# Designing a nanobody against a cold-shock protein

The target is a cold-shock protein from Acidimicrobiales.

Target sequence: METDALLDGVVTSWDDPRGLGEITAADGRTFALQCTDLADGSRTTEAGAAVTFGVRPGHRGRWQAVAVTRR

Starting nanobody, numbered sequentially along the chain: QVQLQESGGGLVQPGGSLRLSCSASGSTFSIYALGWYRQALGKQRELVANIGSDGKTVYIDSVKGRFTISRDNAKNMVYLQMNSLKPEDTAVYFCNAKDLTPYGYVGGKQYWGQGTQVTVSS

Predicted starting complex, target first:
């Protein structure tokens, strides 16, 4: 039952009016961030925030951050 | 092939300063996002600072106000000025360059340096 663990990362881009941003993981990969995937329901964050997050495959070659939680 | 080479690491007392440099061979930096990461003994590597091709900078909270990332595209250099160093900043520091991808894309090319040791004695 071993599945992918949550990843640690940092919000490296955040556009508050659009609710869109980017998370960069420790291995350098980047992931899309949408305000609706913030686990606390706040719909807002900021560049520099430390987070843990899950990853779900989306379209081929693209991955999304989900269940994004501030650390 | 892009090769990145870090320099400027060393041993420094708490409160001291170091300037890390990273140079590229074989390519130009101007289109890349650039970053500094660090890995302390027994810990996961973590992003420290990032600078986009547009010049926008991001820092983790623990280094804000103390570290400054900058880039010189003409010289293919990225720098990390580290001031007010603390023992918890002790780590191997790695330079990273990544091909810009459309917003939301993952898996573009990225390149890593070999790392440079920074040691802040308490």
């Amino acid at each position: 039952m071993e599945t992918d663990a949550l990843l640690d990362g940092v919000v490296t881009s955040w556009d508050d009016p659009r609710g869109l941003g980017e998370i960069t993981a420790a291995d350098g990969r980047t992931f899309a961030l949408q305000c609706t995937d913030l686990a606390d329901g706040s719909r807002t964050t900021e560049a520099g925030a430390a987070v843990t997050f899950g990853v779900r495959p989306g379209h081929r070659g693209r991955w999304q951050a989900v269940a994004v939680t501030r650390r | 092939q892009v090769q990145l080479q870090e320099s400027g690491g060393g041993l420094v007392q708490p409160g001291g300063s170091l300037r890390l440099s990273c140079s590229a061979s074989g390519s130009t930096f101007s289109i890349y996002a650039l970053g500094w990461y660090r890995q302390a003994l027994g810990k996961q590597r973590e992003l420290v600072a990032n600078i986009g091709s547009d010049g926008k900078t991001v820092y983790i909270d623990s280094v804000k106000g103390r570290f400054t990332i900058s880039r010189d595209n003409a010289k293919n250099m990225v720098y990390l000025q580290m001031n007010s160093l603390k023992p918890e900043d002790t780590a191997v520091y790695f330079c990273n360059a990544k091909d810009l991808t459309p917003y939301g894309y993952v898996g573009g090319k990225q390149y890593w340096g070999q790392g440079t040791q920074v040691t802040v004695s308490s």

All structures and rankings here come from computer prediction, and none has been confirmed by experiment.

## Step 1

What does K98T + D99E + Q110Y, all in CDR3, do to the starting design?

Result: It ranks far worse, so the starting design remains the parent. There, binder Lys98 and Gln110 hydrogen-bond to the backbone of target Gly28 and Asp27, respectively, while binder Asp99 has no lasting contact. Losing those bonds could matter, but the variant has no reliable pose in which to check.

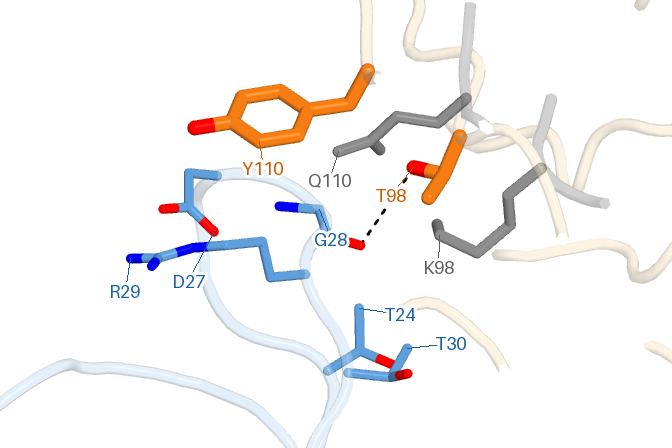
K98T and Q110Y near target Asp27 to Thr30, with old side chains gray, new ones orange and target residues blue. These views use one predicted model apiece and draw its polar contacts as dashes; the description keeps to bonds found in a majority of the models.

## Step 2

What if D99E + Q110Y is joined by N50Y in CDR2?

Result: The design ranks better and becomes the parent. Binder Asn50 only grazed target Thr12, whereas the larger tyrosine rests against it. Binder Tyr110 gives up the bond to target Asp27 but lies against Gly28 and Arg29, and binder Glu99 stays out of contact. Nearby, binder Lys98 gains a hydrogen bond to target Thr30, and the backbone of binder Tyr105 switches its bond from Thr30 to Glu22. Broader aromatic contact may help, though this step cannot divide the credit.

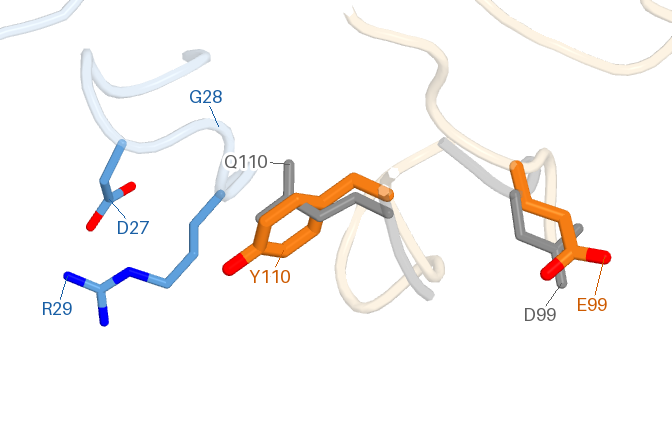
Q110Y and D99E, shown with target Asp27, Gly28 and Arg29.

## Step 3

How does Y50T + V58I + Y105G, spanning CDR2 and CDR3, fare?

Result: It ranks far lower and is dropped. In the parent, binder Tyr50 and Val58 both touch target Thr12, and binder Tyr105 lies against target Glu22 and Thr30. Removing both rings plausibly strips away too much contact surface, though the variant's placement is too uncertain to confirm it.

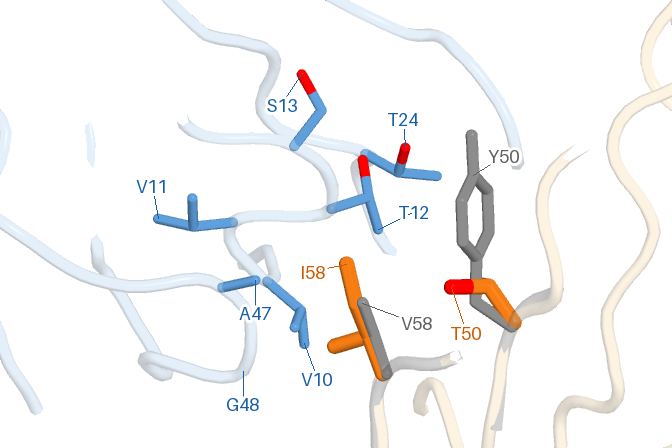
V58I and Y50T overlaid on the parent's pose, near target Thr12, Thr24 and Ala47.

## Step 4

Where does V58Y + K98D + Y103T, in the same two loops, rank?

Result: Far below the parent, which stays. Binder Val58 fits against target Thr12 and Ala47, where tyrosine may be too bulky. K98D reverses the charge of a residue bonded to target Gly28 and Thr30, and Y103T removes a ring from target Arg62. With no dependable model of the complex, each remains a suspect.

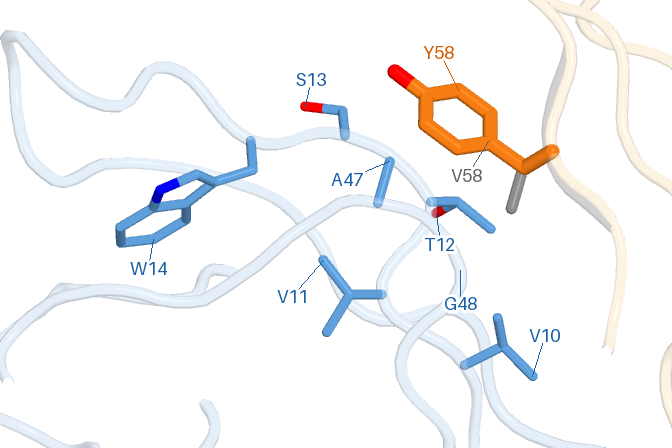
V58Y overlaid on the parent's pose, near target Thr12, Ala47 and Gly48.

## Step 5

What happens with Y50K + Y59I, both in CDR2?

Result: The pair ranks far worse and is set aside. Binder Tyr59 only brushes target Gly48, so the likelier cause is trading the flat ring against target Thr12 for a flexible, charged lysine. That is an inference, since no convincing pose emerges.

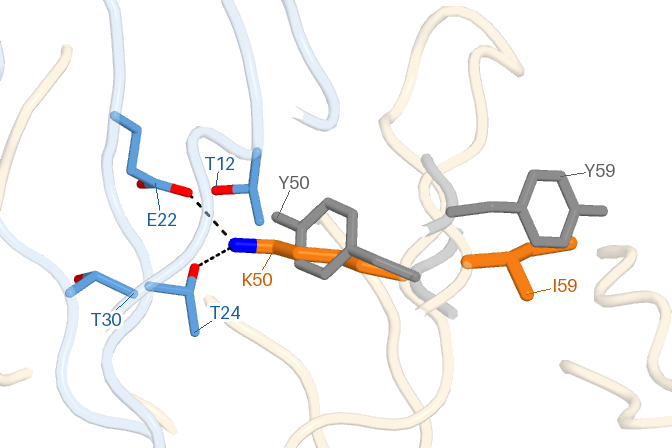
Y50K and Y59I, shown with target Thr12, Glu22, Thr24 and Thr30.

## Step 6

How does CDR3 respond to G104N + Y105F + G107S?

Result: The variant ranks far lower, and the parent is kept. Binder Gly104 and Gly107 lightly touch target Glu22 and Thr30, respectively. Phenylalanine preserves the ring at 105, so suspicion falls on the glycines, which allow backbone shapes that other residues resist. The binding mode is unresolved, however, and the lost hydroxyl could also matter.

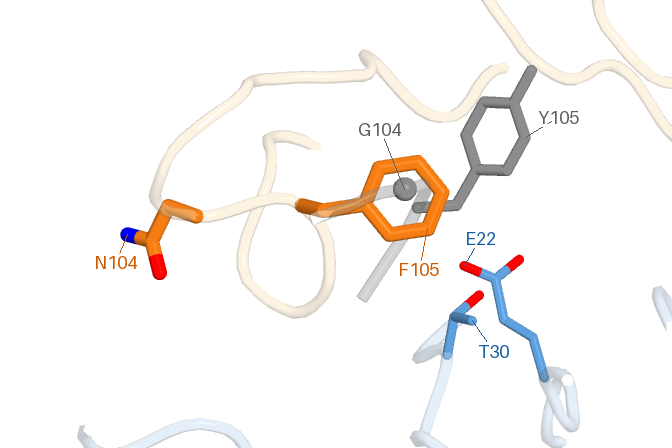
Y105F and G104N overlaid on the parent's pose, beside target Glu22 and Thr30.

## Step 7

What does K98T do alone in CDR3?

Result: It ranks far better and gives the new parent. Binder Lys98 was hydrogen-bonded to target Gly28 and Thr30, and threonine only skims them. Meanwhile, the binder's framework Tyr37 gains a hydrogen bond to the backbone of target Ala25. Perhaps the shorter, uncharged side chain lets the surfaces settle together at a lower cost in shed water.

This design differs from the step 1 variant only by N50Y. In this background, then, Tyr50 separates a well-ranked complex from an uncertain one.

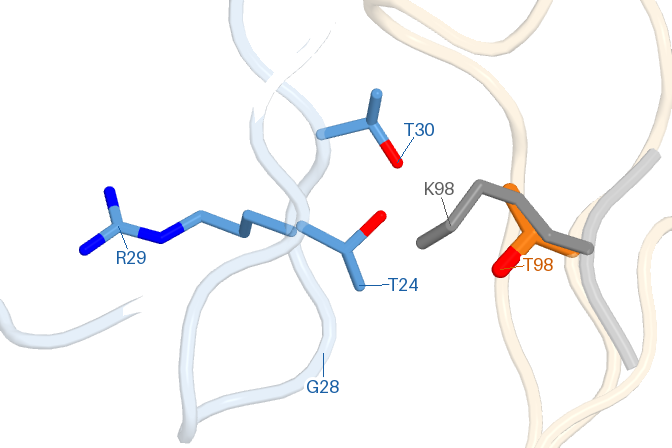
K98T, shown with target Thr24, Gly28, Arg29 and Thr30.

## Step 8

What comes of I31S + T57A + Y103F, one mutation in each CDR?

Result: The combination ranks far worse and is discarded. Binder Ile31 and Thr57 have no persistent target contact in the parent, and phenylalanine keeps the ring that meets target Arg62. The variant cannot be placed reliably, and the contacts do not explain why.

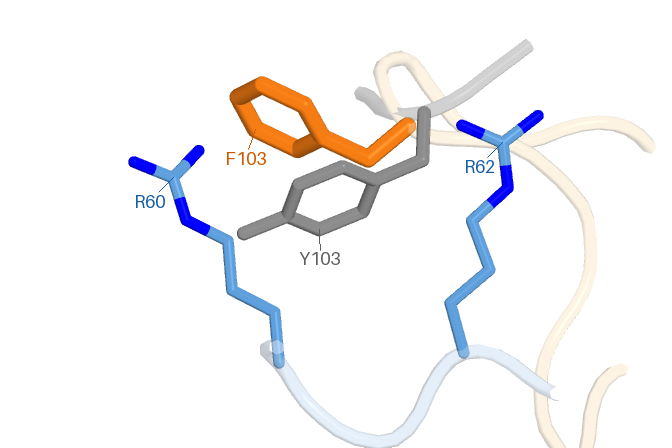
Y103F, shown with target Arg60 and Arg62.

## Step 9

How does Y50L + G104L + Y110P, across CDR2 and CDR3, compare?

Result: It ranks far lower, leaving the parent in place. The binder loses the rings that meet target Thr12, Gly28 and Arg29, and acquires bulk beside target Glu22. Proline also restricts the backbone and cannot donate a backbone hydrogen bond. No trustworthy pose is available to separate these effects.

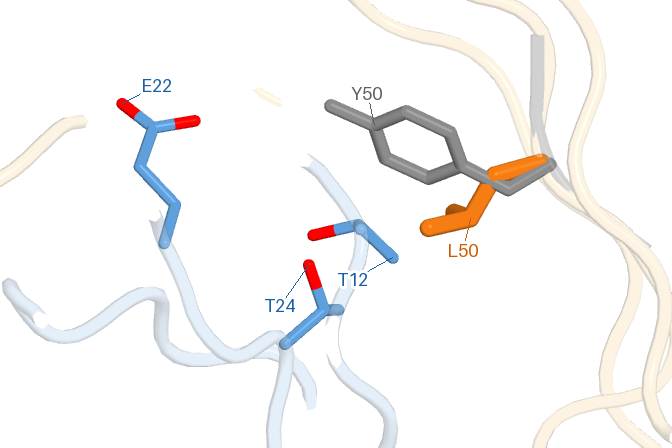
Y50L overlaid on the parent's pose, near target Thr12, Glu22 and Thr24.

## Step 10

Suppose T57A + Y103F comes with L100P in CDR3. What then?

Result: This version ranks higher and is carried forward. Binder positions 57 and 100 remain out of contact, and Phe103 meets target Arg62 as tyrosine did. Binder Gly107 gains a backbone-to-backbone hydrogen bond with target Thr30, while binder Tyr105 stops pressing against Glu22 and binder Val106 leaves Thr30. Proline may steady the loop in a shape that suits this strand. The contrast with step 8 could reflect adding Pro100, keeping Ile31, or both.

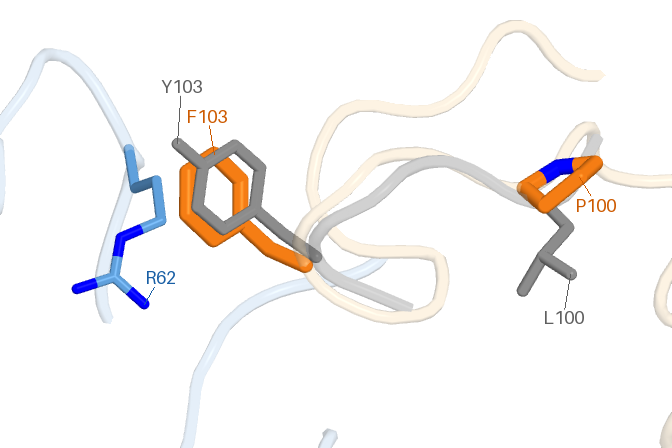
Y103F and L100P, shown with target Arg62.

## Step 11

What is the effect of V58P + Y59F + N96E, in CDR2 and CDR3?

Result: The ranking is far worse, and the parent stands. Binder Tyr59 and Asn96 make only glancing contact with target Gly48 and Gly28. Proline could distort the backbone where binder Val58 meets target Thr12 and Ala47, and Glu96 might be repelled by target Asp27. Both ideas are tentative without a settled pose.

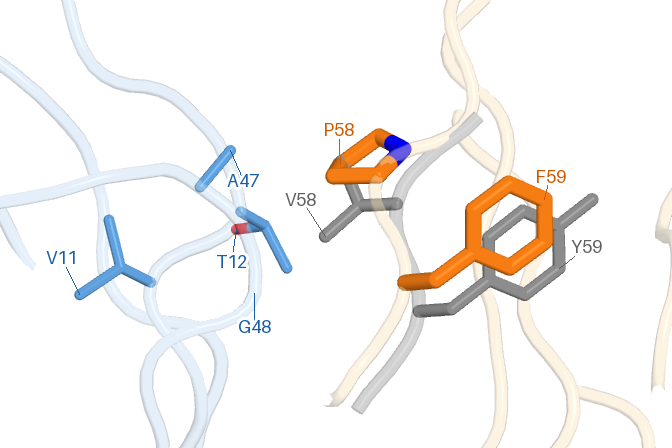
V58P and Y59F overlaid on the parent's pose, near target Thr12, Ala47 and Gly48.

## Step 12

What follows from Y50N + G107A + Y110R, again in CDR2 and CDR3?

Result: The design ranks far lower and is not kept. Binder position 50 returns to the asparagine that scarcely reached target Thr12. Alanine adds a methyl group where the binder's backbone bonds to target Thr30, and Arg110 would put positive charge beside target Arg29. Any of these could account for the poorly defined complex.

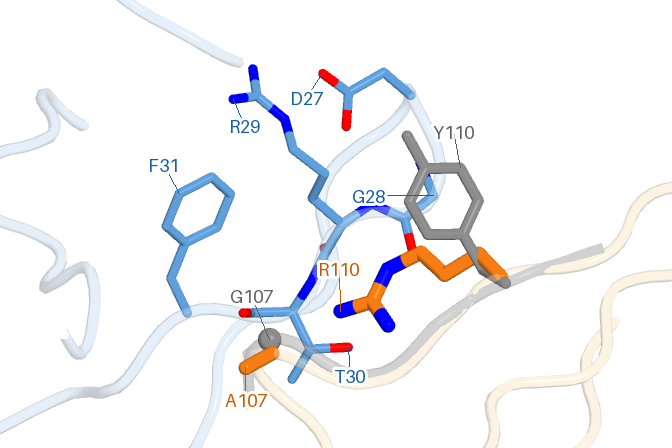
Y110R and G107A overlaid on the parent's pose, along target Asp27 to Phe31.

## Step 13

How does Y32L + F103N, in CDR1 and CDR3, turn out?

Result: It ranks better and takes over as parent. Binder residue 32 has no regular target contact before or after. Position 103 gives up its ring against target Arg62, and the small, polar asparagine just grazes target Glu22 and Ala32. Binder Val106 gains contact with target Trp63, a good nonpolar match. The loop may have more room to settle, although neither mutation is tested alone.

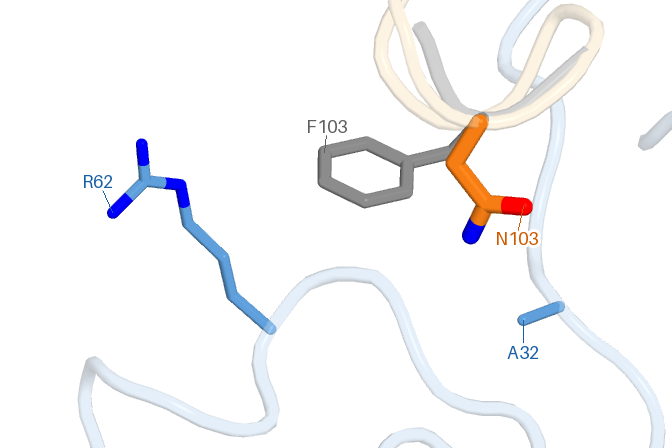
F103N, shown with target Ala32 and Arg62.

## Step 14

What about G107Y + Y110K in CDR3?

Result: These mutations rank far worse and are left behind. A tyrosine at binder position 107 may crowd the close backbone pairing with target Thr30. Lysine at 110 replaces the ring against target Gly28 and Arg29 with a charge that the arginine could repel. The prediction offers no firm arrangement to test either reading.

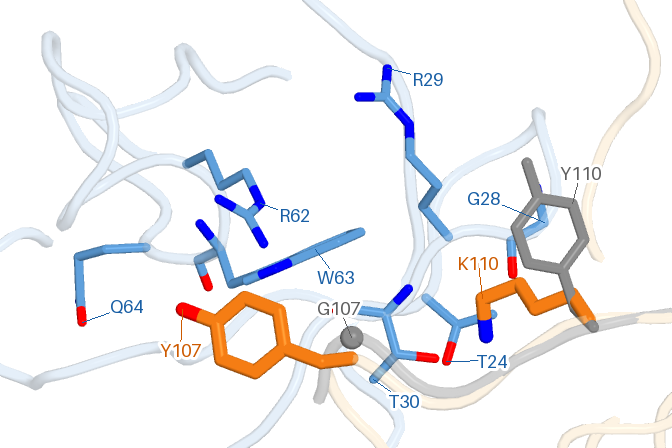
Y110K and G107Y overlaid on the parent's pose, near target Gly28 to Thr30 and Trp63.

## Step 15

What does the single CDR3 mutation Y105N do?

Result: It ranks far lower, so Tyr105 stays. This binder residue lies against target Thr30 and bonds to Glu22 through its backbone. Asparagine could in principle make the same bond, yet the pose becomes unreliable. The tyrosine side chain therefore seems important, whether for covering Thr30 or for shaping the loop.

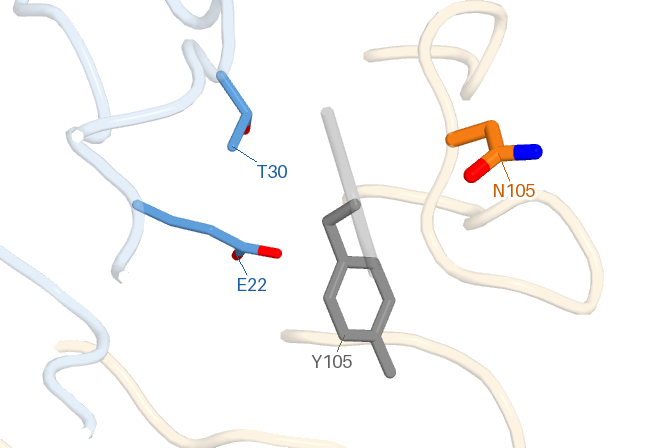
Y105N overlaid on the parent's pose, beside target Glu22 and Thr30.

## Step 16

Where does Y50S + T98Q + Y110Q, in CDR2 and CDR3, land?

Result: It ranks far worse, and the parent is unchanged. Smaller polar groups replace the binder's rings against target Thr12, Gly28 and Arg29, while a longer side chain returns beside target Gly28 and Thr30. The docking is uncertain, but losing Tyr50 may be enough, given the comparison of steps 1 and 7.

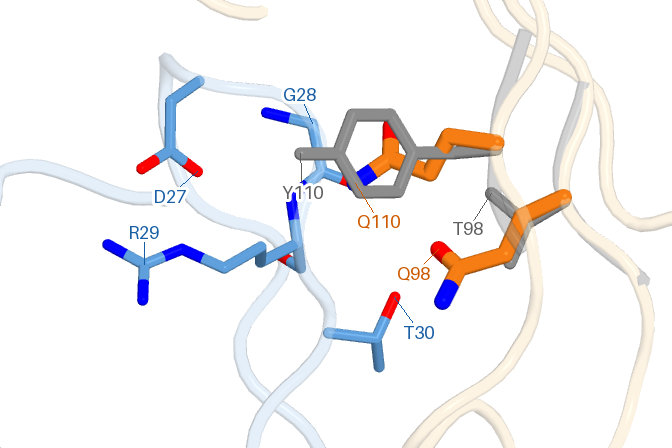
Y110Q and T98Q overlaid on the parent's pose, along target Asp27 to Thr30.

## Step 17

How does Y59F + N103Q + Y110W, in CDR2 and CDR3, perform?

Result: It ranks far lower and is not adopted. Binder Phe59 still brushes target Gly48, and Gln103 grazes target Glu22 and Arg60. Binder Trp110 keeps the contacts with target Gly28 and Arg29 and adds a hydrogen bond to the Asp27 backbone, but binder Val106 loses target Trp63. That loss may contribute, though the contacts hardly explain so large a drop. An added hydrogen bond does not guarantee a better ranking.

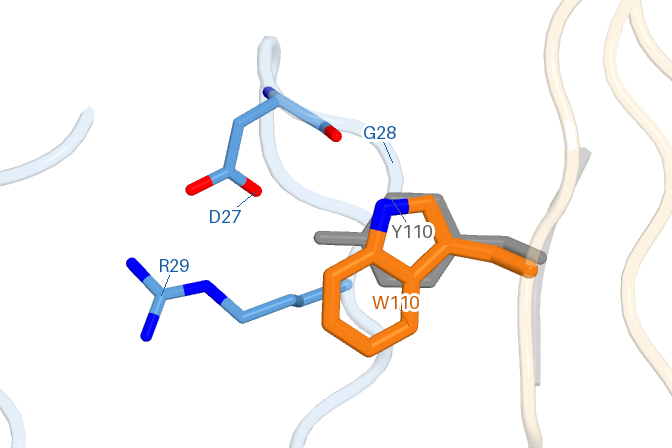
Y110W, shown with target Asp27, Gly28 and Arg29.

## The resulting design

The best design comes from step 13 and carries Y32L + N50Y + T57A + K98T + D99E + L100P + Y103N + Q110Y. It ranks far better than the start, with a confidently predicted interface.

Final sequence: QVQLQESGGGLVQPGGSLRLSCSASGSTFSILALGWYRQALGKQRELVAYIGSDGKAVYIDSVKGRFTISRDNAKNMVYLQMNSLKPEDTAVYFCNATEPTPNGYVGGKYYWGQGTQVTVSS

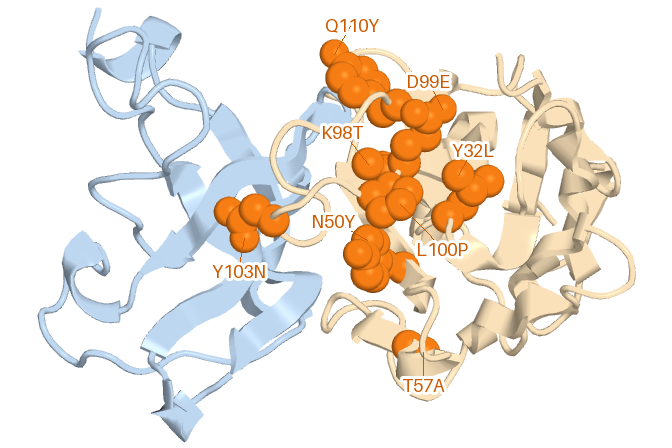
The whole final complex, with the target pale blue, the binder pale orange and side chains that differ from the start as orange spheres.

## What does this target want from a binder?

The predictions favor tyrosine at binder position 50 against target Thr12, beside a compact Val58 that also reaches Ala47. In CDR3 they favor a short Thr98 when Tyr50 is present, and Tyr105 against target Thr30. These choices at 50, 98 and 105 have the clearest support.

With less certainty, they favor Gly107 for backbone pairing with target Thr30, nonpolar Val106 against target Phe31 and Trp63, and Tyr110 against target Gly28 and Arg29. The framework, never mutated here, also carries the modelled interface: binder Leu47 and Ile60 cover target Val10, while binder Tyr37, Gln44 and Trp112 meet the stretch from Ala25 to Gly28.

The predictions disfavor asparagine at binder position 105. They also caution against replacing Tyr50, Val58, Tyr110, Gly104 or Gly107, although those replacements all come alongside other mutations. Overall, they favor close aromatic and nonpolar contact, supported by hydrogen bonds involving the backbone.